# Fitting a nanobody to an XRE family regulator

The surface this nanobody covers on its target, putative XRE family transcriptional regulator 1, is a patchwork of helices and loops. An isoleucine, a tyrosine and a phenylalanine offer greasy places to rest against, with small polar side chains, arginines and lysines nearby.

Target sequence: MTKTTMTTSSKGESKMNAKGKTIKKLRKYRLDRGLTIYSLADKLGVNFSTVSYWETGEKFPRRQKLEELEDLFDVGYRELFKDLTQEEIEELDRYKNVENKRVDE

Starting nanobody: QVQLQESGGGLVQAGGSLRLSCAASGSNLSRYILGWYRQAPGKEREFVAGIISGGSTDYADSVKGRFTISRDNDTVYLQMNSLKPEDTAVYYCAAISLYLGYGGGDADYWGQGTQVTVSS

The predicted pose of the binder on its target:
């Protein structure tokens, strides 16, 4: 195991502007169904970056894709595109860290 | 636990080409999109291109048709053609969880970066 002090940011990097992430509830609904960004994108016939951009709110789906999302998740678009709270984002990140640790062992 | 090591950056004249490489190591690499981000001076880090283990690729609009991402096992390549001065940036190899995805300039693991400078 090398340490590389790699997780230590260290080099005088600006710490990123300290604002929190913006993540839409769409990500939670996708994760609840066990879908990766690739498998959701495949179901909808879009690129996987498109799904990621939807989940951050950087892009919004056109009407046809929006309706497909509503049908897939059985939830209205107003709910799908609400922001997660920071606590919810941290909870999702914690779940990923636990899953990654178990697999890495 | 993913480790990423970039190489291949340098100085090139406008219209030229460079090929970046990223050696990835660690467990469960197939659970990640491997890709490239870049950060130009004074700008936020932005997505450039990504590839999954199944071979599907995606590109930022600003590089489509000029850059090609490819993968050979755990090494990822970015072939950059028709380079422009606005492509000048530090290029970072990145690994992004397939479950959480990516957005903005965020990824789960980062390389140290390699400088690409395109002179006019």
């Amino acid at each position: 195991m090398t340490k590389t002090t790699m997780t230590t940011s260290s080099k005088g990097e600006s710490k990123m502007n300290a604002k929190g992430k913006t993540i839409k509830k769409l990500r939670k609904y996708r994760l609840d169904r066990g879908l990766t960004i690739y498998s959701l994108a495949d179901k909808l016939g879009v690129n996987f970056s498109t799904v990621s951009y939807w989940e951050t709110g950087e892009k919004f789906p056109r009407r046809q894709k929006l309706e497909e999302l509503e049908d897939l998740f059985d939830v209205g678009y107003r709910e799908l595109f609400k922001d997660l709270t920071q606590e919810e984002i941290e909870e999702l990140d914690r779940y990923k860290n636990v899953e990654n640790k178990r697999v890495d062992e | 636990q993913v480790q990423l090591q970039e190489s291949g950056g340098g100085l090139v004249q406008a219209g030229g080409s460079l090929r970046l490489s990223c050696a990835a190591s660690g467990s469960n690499l197939s659970r990640y999109i491997l890709g490239w981000y870049r950060q130009a001076p004074g700008k936020e880090r932005e997505f450039v291109a990504g590839i999954i283990s199944g071979g599907s690729t995606d590109y930022a609009d600003s590089v489509k048709g000029r850059f090609t991402i490819s993968r050979d096992n755990d090494t990822v390549y970015l072939q950059m053609n028709s380079l422009k001065p606005e492509d000048t940036a530090v290029y970072y190899c990145a690994a992004i969880s397939l479950y959480l995805g990516y957005g903005g300039g965020d990824a789960d693991y980062w390389g140290q970066g390699t400088q690409v400078t395109v002179s006019s």

All structures and binding effects here are predicted by computer rather than measured. Each mutant is built on the best design so far, called the working design, and compared with it. Residues belong to the nanobody unless marked as the target's, and numbering runs sequentially along each chain. CDR1, CDR2 and CDR3 are the nanobody's binding loops.

## 1. Asn28Met, Tyr32Ile, Leu98Ile and Tyr99Gly

In CDR1, Asn28 and Tyr32 only graze the target. In CDR3, Leu98 and Tyr99 rest on target Thr36 and make backbone hydrogen bonds to target Ile37 and Arg30, respectively. True or false: these substitutions cost binding?

Prediction: True, binding is lost, and no reliable bound arrangement emerges. Removing the Tyr99 ring may contribute, but the effects cannot be separated.

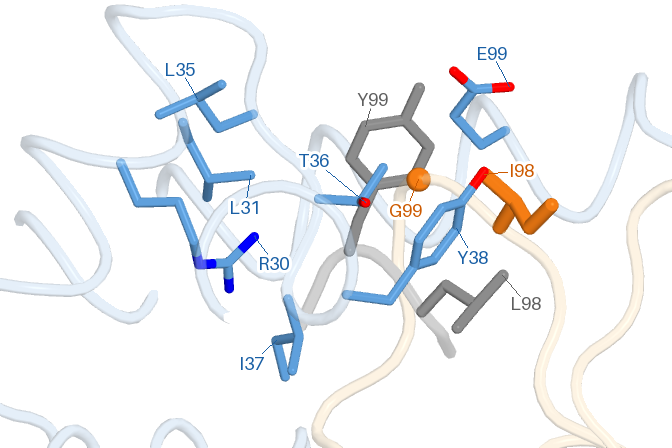
Tyr99Gly and Leu98Ile, with old side chains gray, new ones orange, and target residues including Arg30, Thr36 and Ile37 blue. Here and below, any dashes link polar atoms that lie close in one sampled model; a bond that most other predictions lack is treated as absent in the text.

## 2. Leu98Phe

Leu98 lies against target Thr36, its backbone paired with that of target Ile37. Does phenylalanine here make a weaker binder?

Prediction: Yes, a weaker binder, with no settled placement. The large ring may crowd a spot where the backbones need to meet.

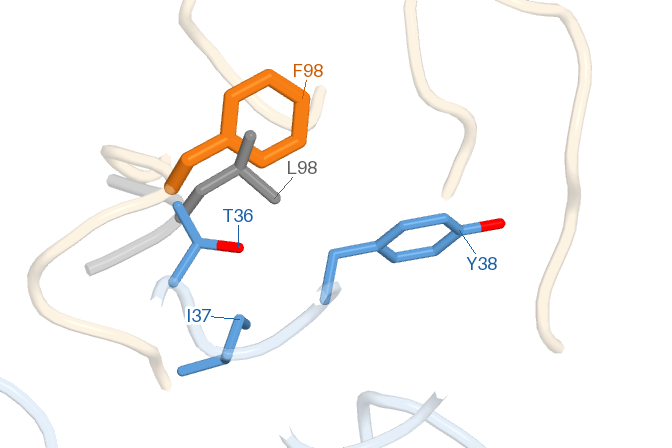
Leu98Phe with target Thr36, Ile37 and Tyr38.

## 3. Gly50Thr, Ser97Gly, Gly101Phe and Tyr102Phe

Gly50 in CDR2 and Gly101 in CDR3 brush the target, while Ser97 has no lasting contact. Tyr102 covers target Ile37, Phe48, Ser49 and Ser52. Is this mutant better, worse or tied?

Prediction: Worse, and its position on the target is uncertain. There may be too little room for side chains where the glycines sit.

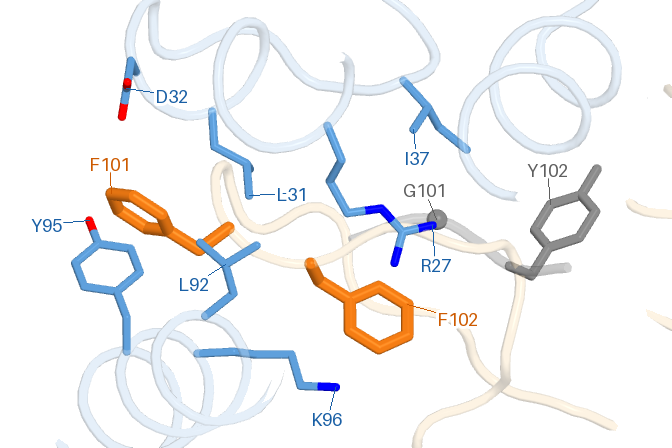
Tyr102Phe and Gly101Phe overlaid on the working design's pose, with target residues including Arg27, Ile37 and Lys96.

## 4. Asp58Trp

Asp58 in CDR2 hydrogen-bonds to target Asn47 and Ser49 and leans on target Phe48. True or false: tryptophan here sacrifices some binding?

Prediction: True, binding drops, and the nanobody finds no convincing fit. A bulky ring probably cannot replace a small hydrogen-bond acceptor beside these polar residues.

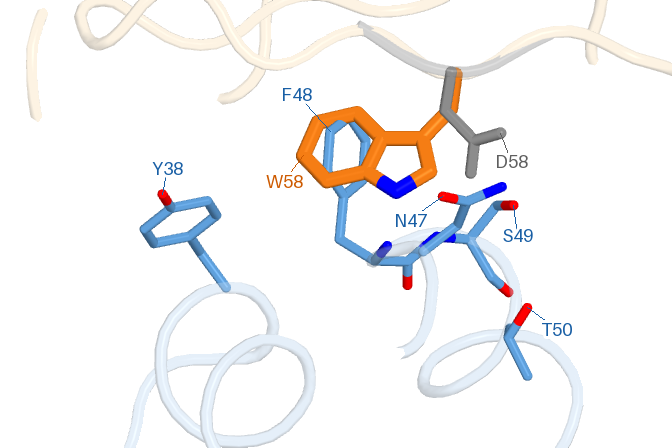
Asp58Trp overlaid on the working design's pose, near target Asn47, Phe48 and Ser49.

## 5. Ser97Asn, Leu98Pro, Tyr102Phe and Asp106Asn

Within CDR3, Ser97 lacks a steady partner and Asp106 skims target Lys21. Leu98 and Tyr102 both contact target Ile37. Do these substitutions weaken the binder?

Prediction: Not weaker; far stronger, in fact. This becomes the working design.

Pro98 keeps the backbone bond to target Ile37 and adds contact with target Tyr38, while Phe102 preserves the tyrosine's contacts. Asn97 hydrogen-bonds to the backbone of target Tyr95 and Lys96, and joins Arg31 and Tyr32 against target Val98. Asp108 loses its salt bridge to target Lys96. Proline may stiffen the loop while asparagine widens its grip, though neither is tested alone.

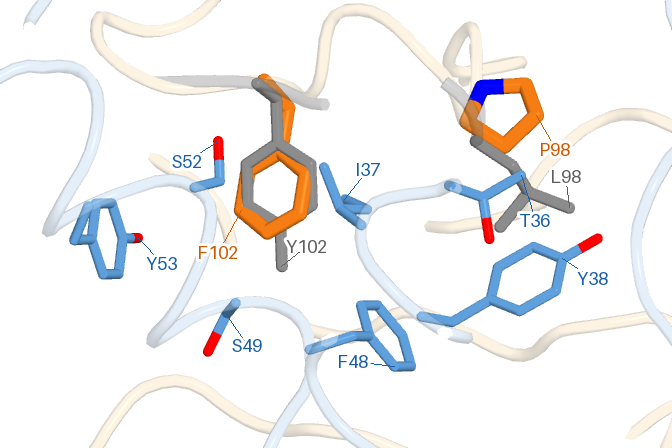
Tyr102Phe and Leu98Pro with target residues including Ile37, Tyr38 and Phe48.

## 6. Arg31Thr, Tyr32Leu, Asp58Glu and Asn97Phe

Arg31, Tyr32 and Asn97 gather around target Val98, and Asp58 hydrogen-bonds to target Ser49. Which tag fits this mutant: better, worse or tie?

Prediction: Far worse, with no dependable complex. Disturbing hydrogen bonds in separate parts of the interface is a plausible cause.

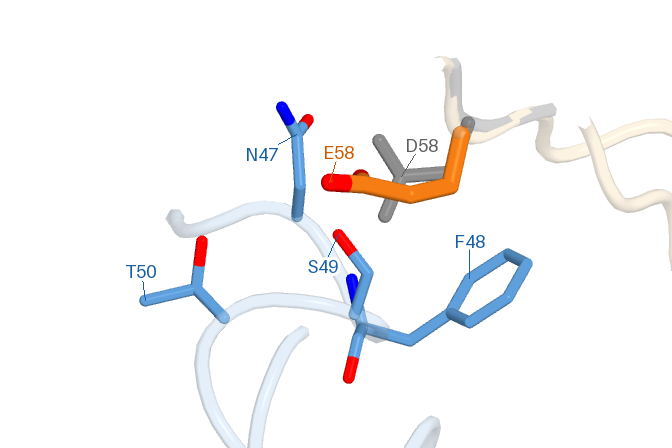
Asp58Glu overlaid on the working design's pose, near target Asn47, Phe48 and Ser49.

## 7. Ser30Glu, Tyr32Phe, Gly101Pro and Phe102Leu

Ser30 in CDR1 has no regular contact, and Tyr32 touches target Val98. Gly101 grazes target Ile37 and Ser52, where Phe102 sits more firmly. True or false: this combination costs binding?

Prediction: True, and the loss is large, leaving the bound arrangement unresolved. Proline may forbid a backbone shape that Gly101 allows, but the other substitutions could share the blame.

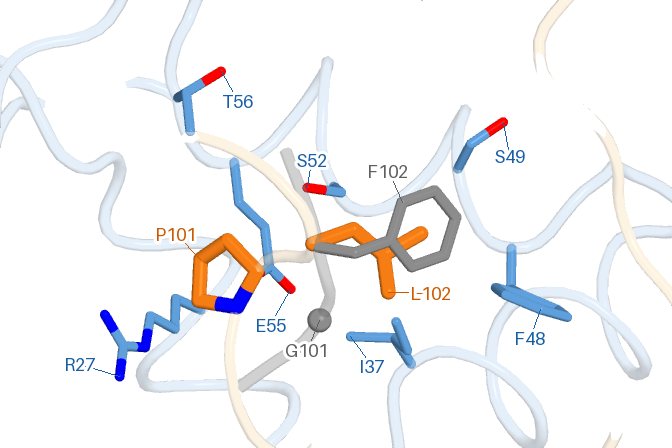
Phe102Leu and Gly101Pro with target residues including Ile37, Phe48 and Ser52.

## 8. Phe102Ile

Phe102 lies across target Ile37, Phe48, Ser49 and Ser52. Does trading its ring for isoleucine weaken binding?

Prediction: No, binding strengthens, and Ile102 is carried forward.

Ile102 nestles against target Phe48, Ser49 and now Tyr53, keeping the backbone bond to target Ser52. Leu100 gains a backbone bond to target Arg30, although CDR2 loses some packing. The compact, branched side chain may let CDR3 seat more comfortably.

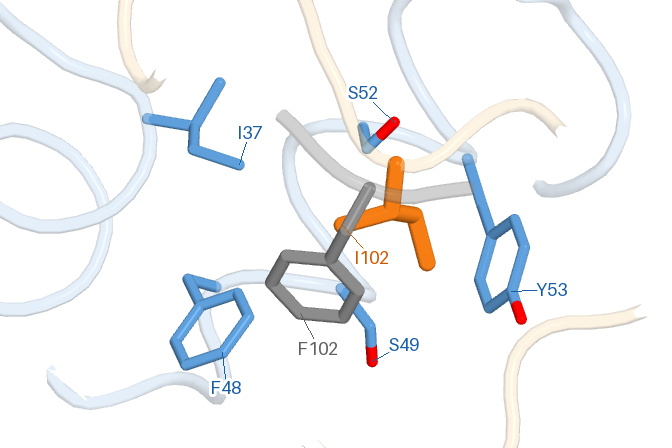
Phe102Ile with target Ile37, Phe48, Ser49, Ser52 and Tyr53.

## 9. Leu100Gly

Leu100 in CDR3 touches target Tyr95 and Lys96, and its backbone hydrogen-bonds to target Arg27 and Arg30. Is glycine better, worse or tied?

Prediction: Roughly a tie, so Leu100 stays. Gly100 retains only the bond to target Arg30, and Arg31 and Asn97 also lose hydrogen bonds. The leucine side chain seems dispensable, though the contacts do not explain why these losses cost so little.

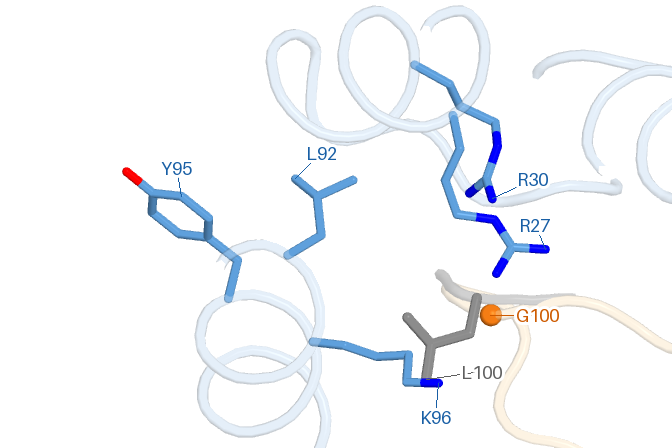
Leu100Gly with target residues including Arg27, Arg30, Tyr95 and Lys96.

## 10. Arg31Gly, Gly101Asn, Gly103Ala and Gly105Pro

Arg31 hydrogen-bonds to the backbone of target Val98, Glu99 and Lys101. The CDR3 glycines make little or no contact. True or false: replacing these residues reduces binding?

Prediction: True, binding falls sharply. Asn101 and Ala103 gain packing, but Gly31 scarcely reaches the target, and Leu100 loses its bonds to target Arg27 and Arg30. The missing hydrogen bonds probably outweigh the added packing.

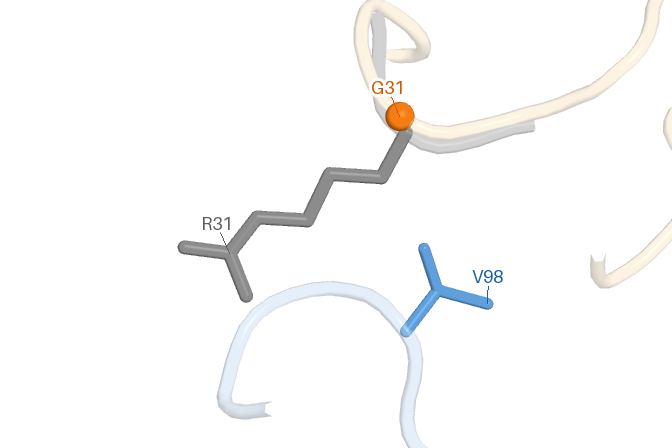
Arg31Gly near target Val98, with the working design overlaid on the mutant's pose.

## 11. Ile52Ser

Ile52 in CDR2 rests against target Tyr38. Would serine make this a weaker binder?

Prediction: Yes, weaker. Ser52 still meets target Tyr38, and Tyr109 gains a hydrogen bond to target Glu99. A small polar side chain presumably covers the aromatic ring less well than isoleucine does.

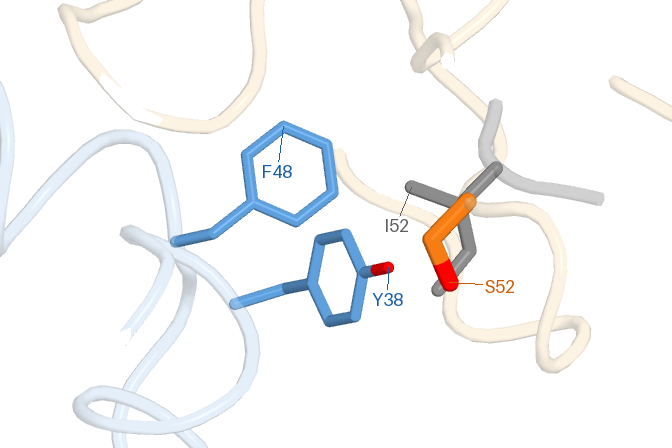
Ile52Ser with target Tyr38 and Phe48.

## 12. Asn28Lys, Asp58Thr, Tyr99Leu and Ile102Tyr

Asn28 touches target Glu99, and Asp58 bonds to target Asn47 and Ser49. Tyr99 lies on target Leu31 and Leu35, and Ile102 on target Phe48 and Tyr53. Better, worse or tie?

Prediction: Far worse, with no trustworthy placement. Several central contacts are altered together, so no single cause stands out.

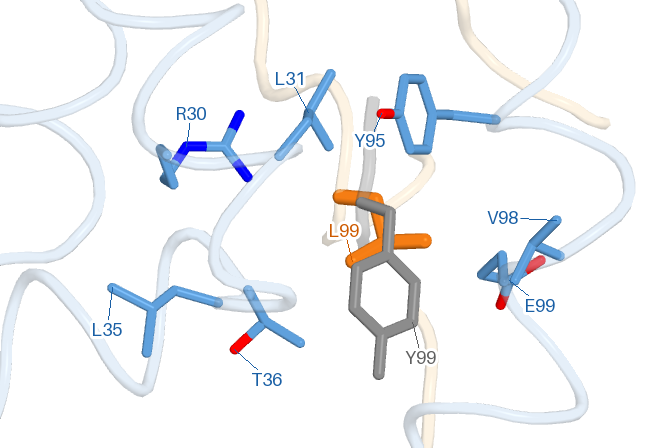
Tyr99Leu with target residues including Arg30, Leu31, Leu35 and Thr36.

## 13. Asn106Glu

Asn106 in CDR3 has no steady contact with the target. True or false: glutamate here costs binding?

Prediction: False; it gains binding, and Glu106 joins the working design.

Glu106 forms salt bridges with target Lys21 and Arg27, while framework Asp61 gains one with target Lys59. Reach probably matters as well as charge, since the shorter aspartate in the starting design only skims target Lys21.

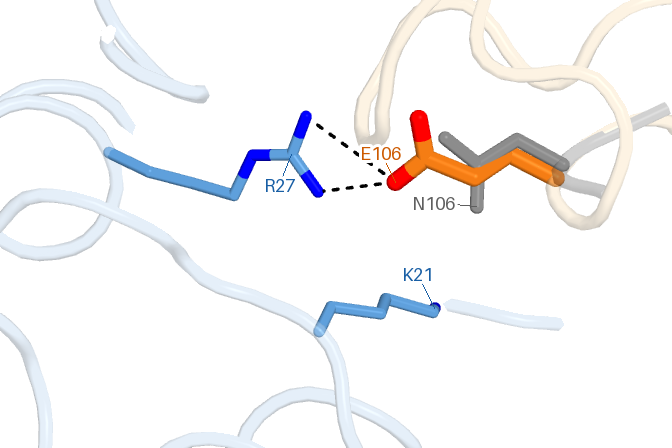
Asn106Glu with target Lys21 and Arg27.

## 14. Ser27Asn

Ser27 in CDR1 makes only glancing contact with target Glu99. Does asparagine weaken the binder?

Prediction: Not weaker, just about equivalent, and Ser27 stays. Asn27 finds no lasting partner, suggesting that this edge position contributes little.

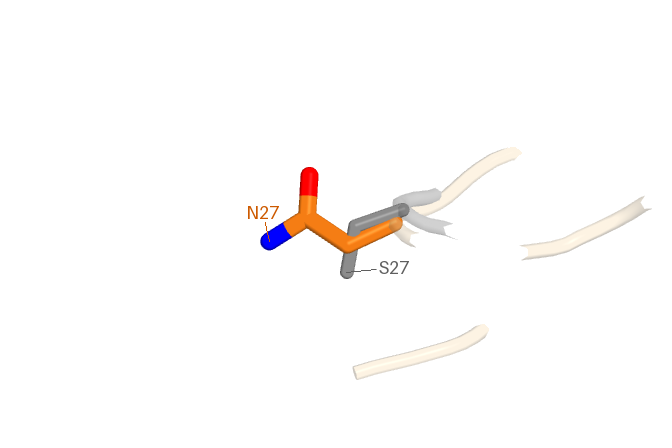
Ser27Asn with the working design overlaid on the mutant's pose and no target residue close enough to draw.

## 15. Ile33Leu

Ile33 in CDR1 fits against target Ile37, Tyr38 and Phe48. Is its isomer leucine better, worse or tied?

Prediction: Worse. Leu33 holds on to target Phe48 alone. With size unchanged, the likely explanation is shape: isoleucine branches nearer the backbone and seems to fill this space better.

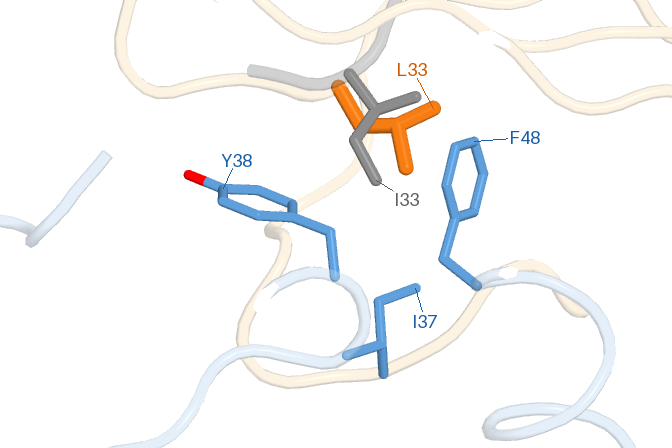
Ile33Leu with target Ile37, Tyr38 and Phe48.

## 16. Tyr99Leu

Tyr99 covers target Leu31, Leu35 and Thr36, with a backbone bond to target Arg30. True or false: leucine alone costs binding?

Prediction: True, a great deal. The nanobody shifts, and Leu99 leaves target Leu35 while picking up target Tyr95 and Glu99. CDR1 gains contacts, but Leu100 loses its bond to target Arg30. The tyrosine may be what holds CDR3 in register.

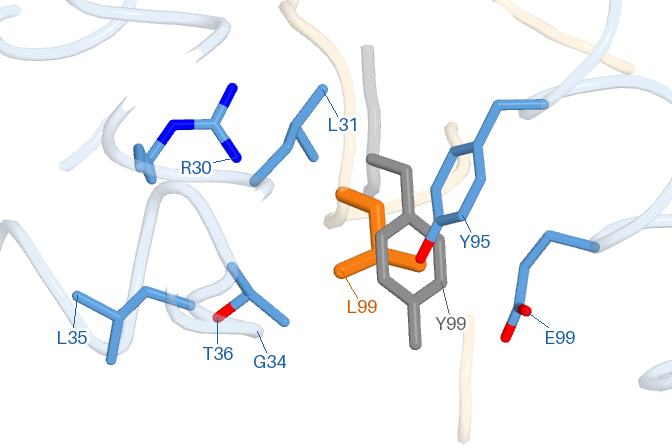
Tyr99Leu with target residues including Leu31, Leu35, Tyr95 and Glu99.

## 17. Asn28Ser, Arg31Leu, Pro98Leu and Ile102Val

Asn28 brushes target Glu99, Arg31 and Pro98 contact target Val98, and Ile102 sits among target Phe48, Ser49, Ser52 and Tyr53. Is this mutant a weaker binder?

Prediction: Yes, much weaker. Ser28 and Leu31 have no steady partners, and Val102 hardly reaches the surface. Leu98 keeps its backbone bond but loses target Tyr38 and Val98. Thinner packing at several sites probably adds up, despite new hydrogen bonds from Asp58 and Gly104.

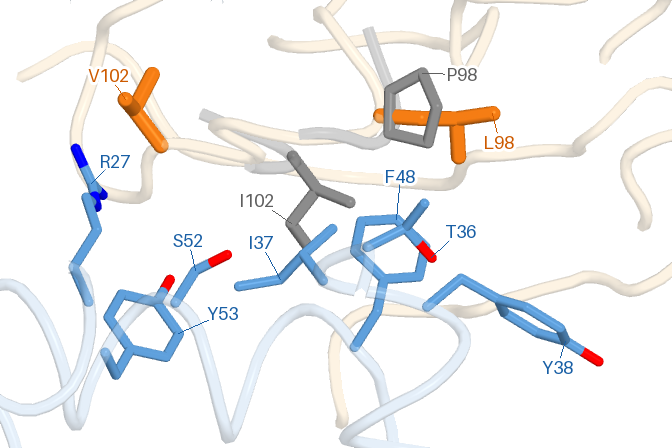
Pro98Leu and Ile102Val with target residues including Thr36, Tyr38, Phe48 and Ser52.

## What this target wants

The best design is mutant 13, predicted to bind far better than the start and modelled with a confident interface. It carries Ser97Asn, Leu98Pro, Tyr102Ile and Asp106Glu.

Final sequence: QVQLQESGGGLVQAGGSLRLSCAASGSNLSRYILGWYRQAPGKEREFVAGIISGGSTDYADSVKGRFTISRDNDTVYLQMNSLKPEDTAVYYCAAINPYLGIGGGEADYWGQGTQVTVSS

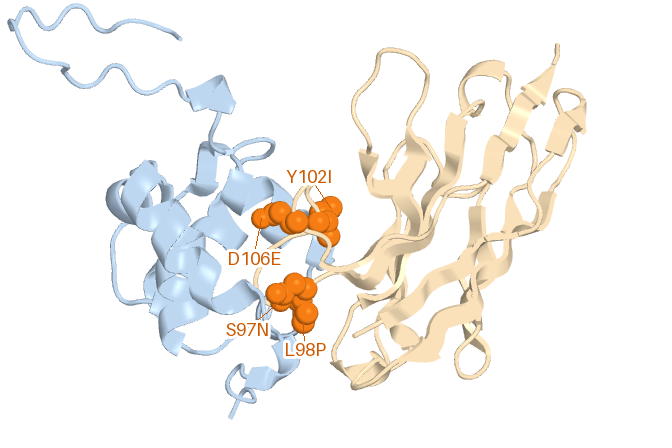
The final complex, with the target pale blue, the nanobody pale orange and side chains that differ from the start as orange spheres.

The predictions favor a closely fitted hydrophobic center: Ile33 and Ile52 against target Tyr38 and Phe48, Ile102 reaching target Tyr53, and the Tyr99 ring over target Leu31 and Leu35. They also favor a CDR3 backbone placed to hydrogen-bond with target Arg30, Ile37 and Ser52. Rigid Pro98 and polar Asn97 suit that arrangement, although their benefit is seen only as part of a group.

Around this center, the preferred side chains are polar or charged: Asp58 beside target Ser49, Arg31 at the backbone of target Val98, and Glu106 reaching target Lys21 and Arg27.

The modelled results argue against bulky rings at nanobody positions 58 and 98, leucine at 33 or 99, and serine at 52. Every mutant replacing Gly101 also fares worse, though always with other substitutions alongside it. Nanobody positions 27 and 100 appear more forgiving.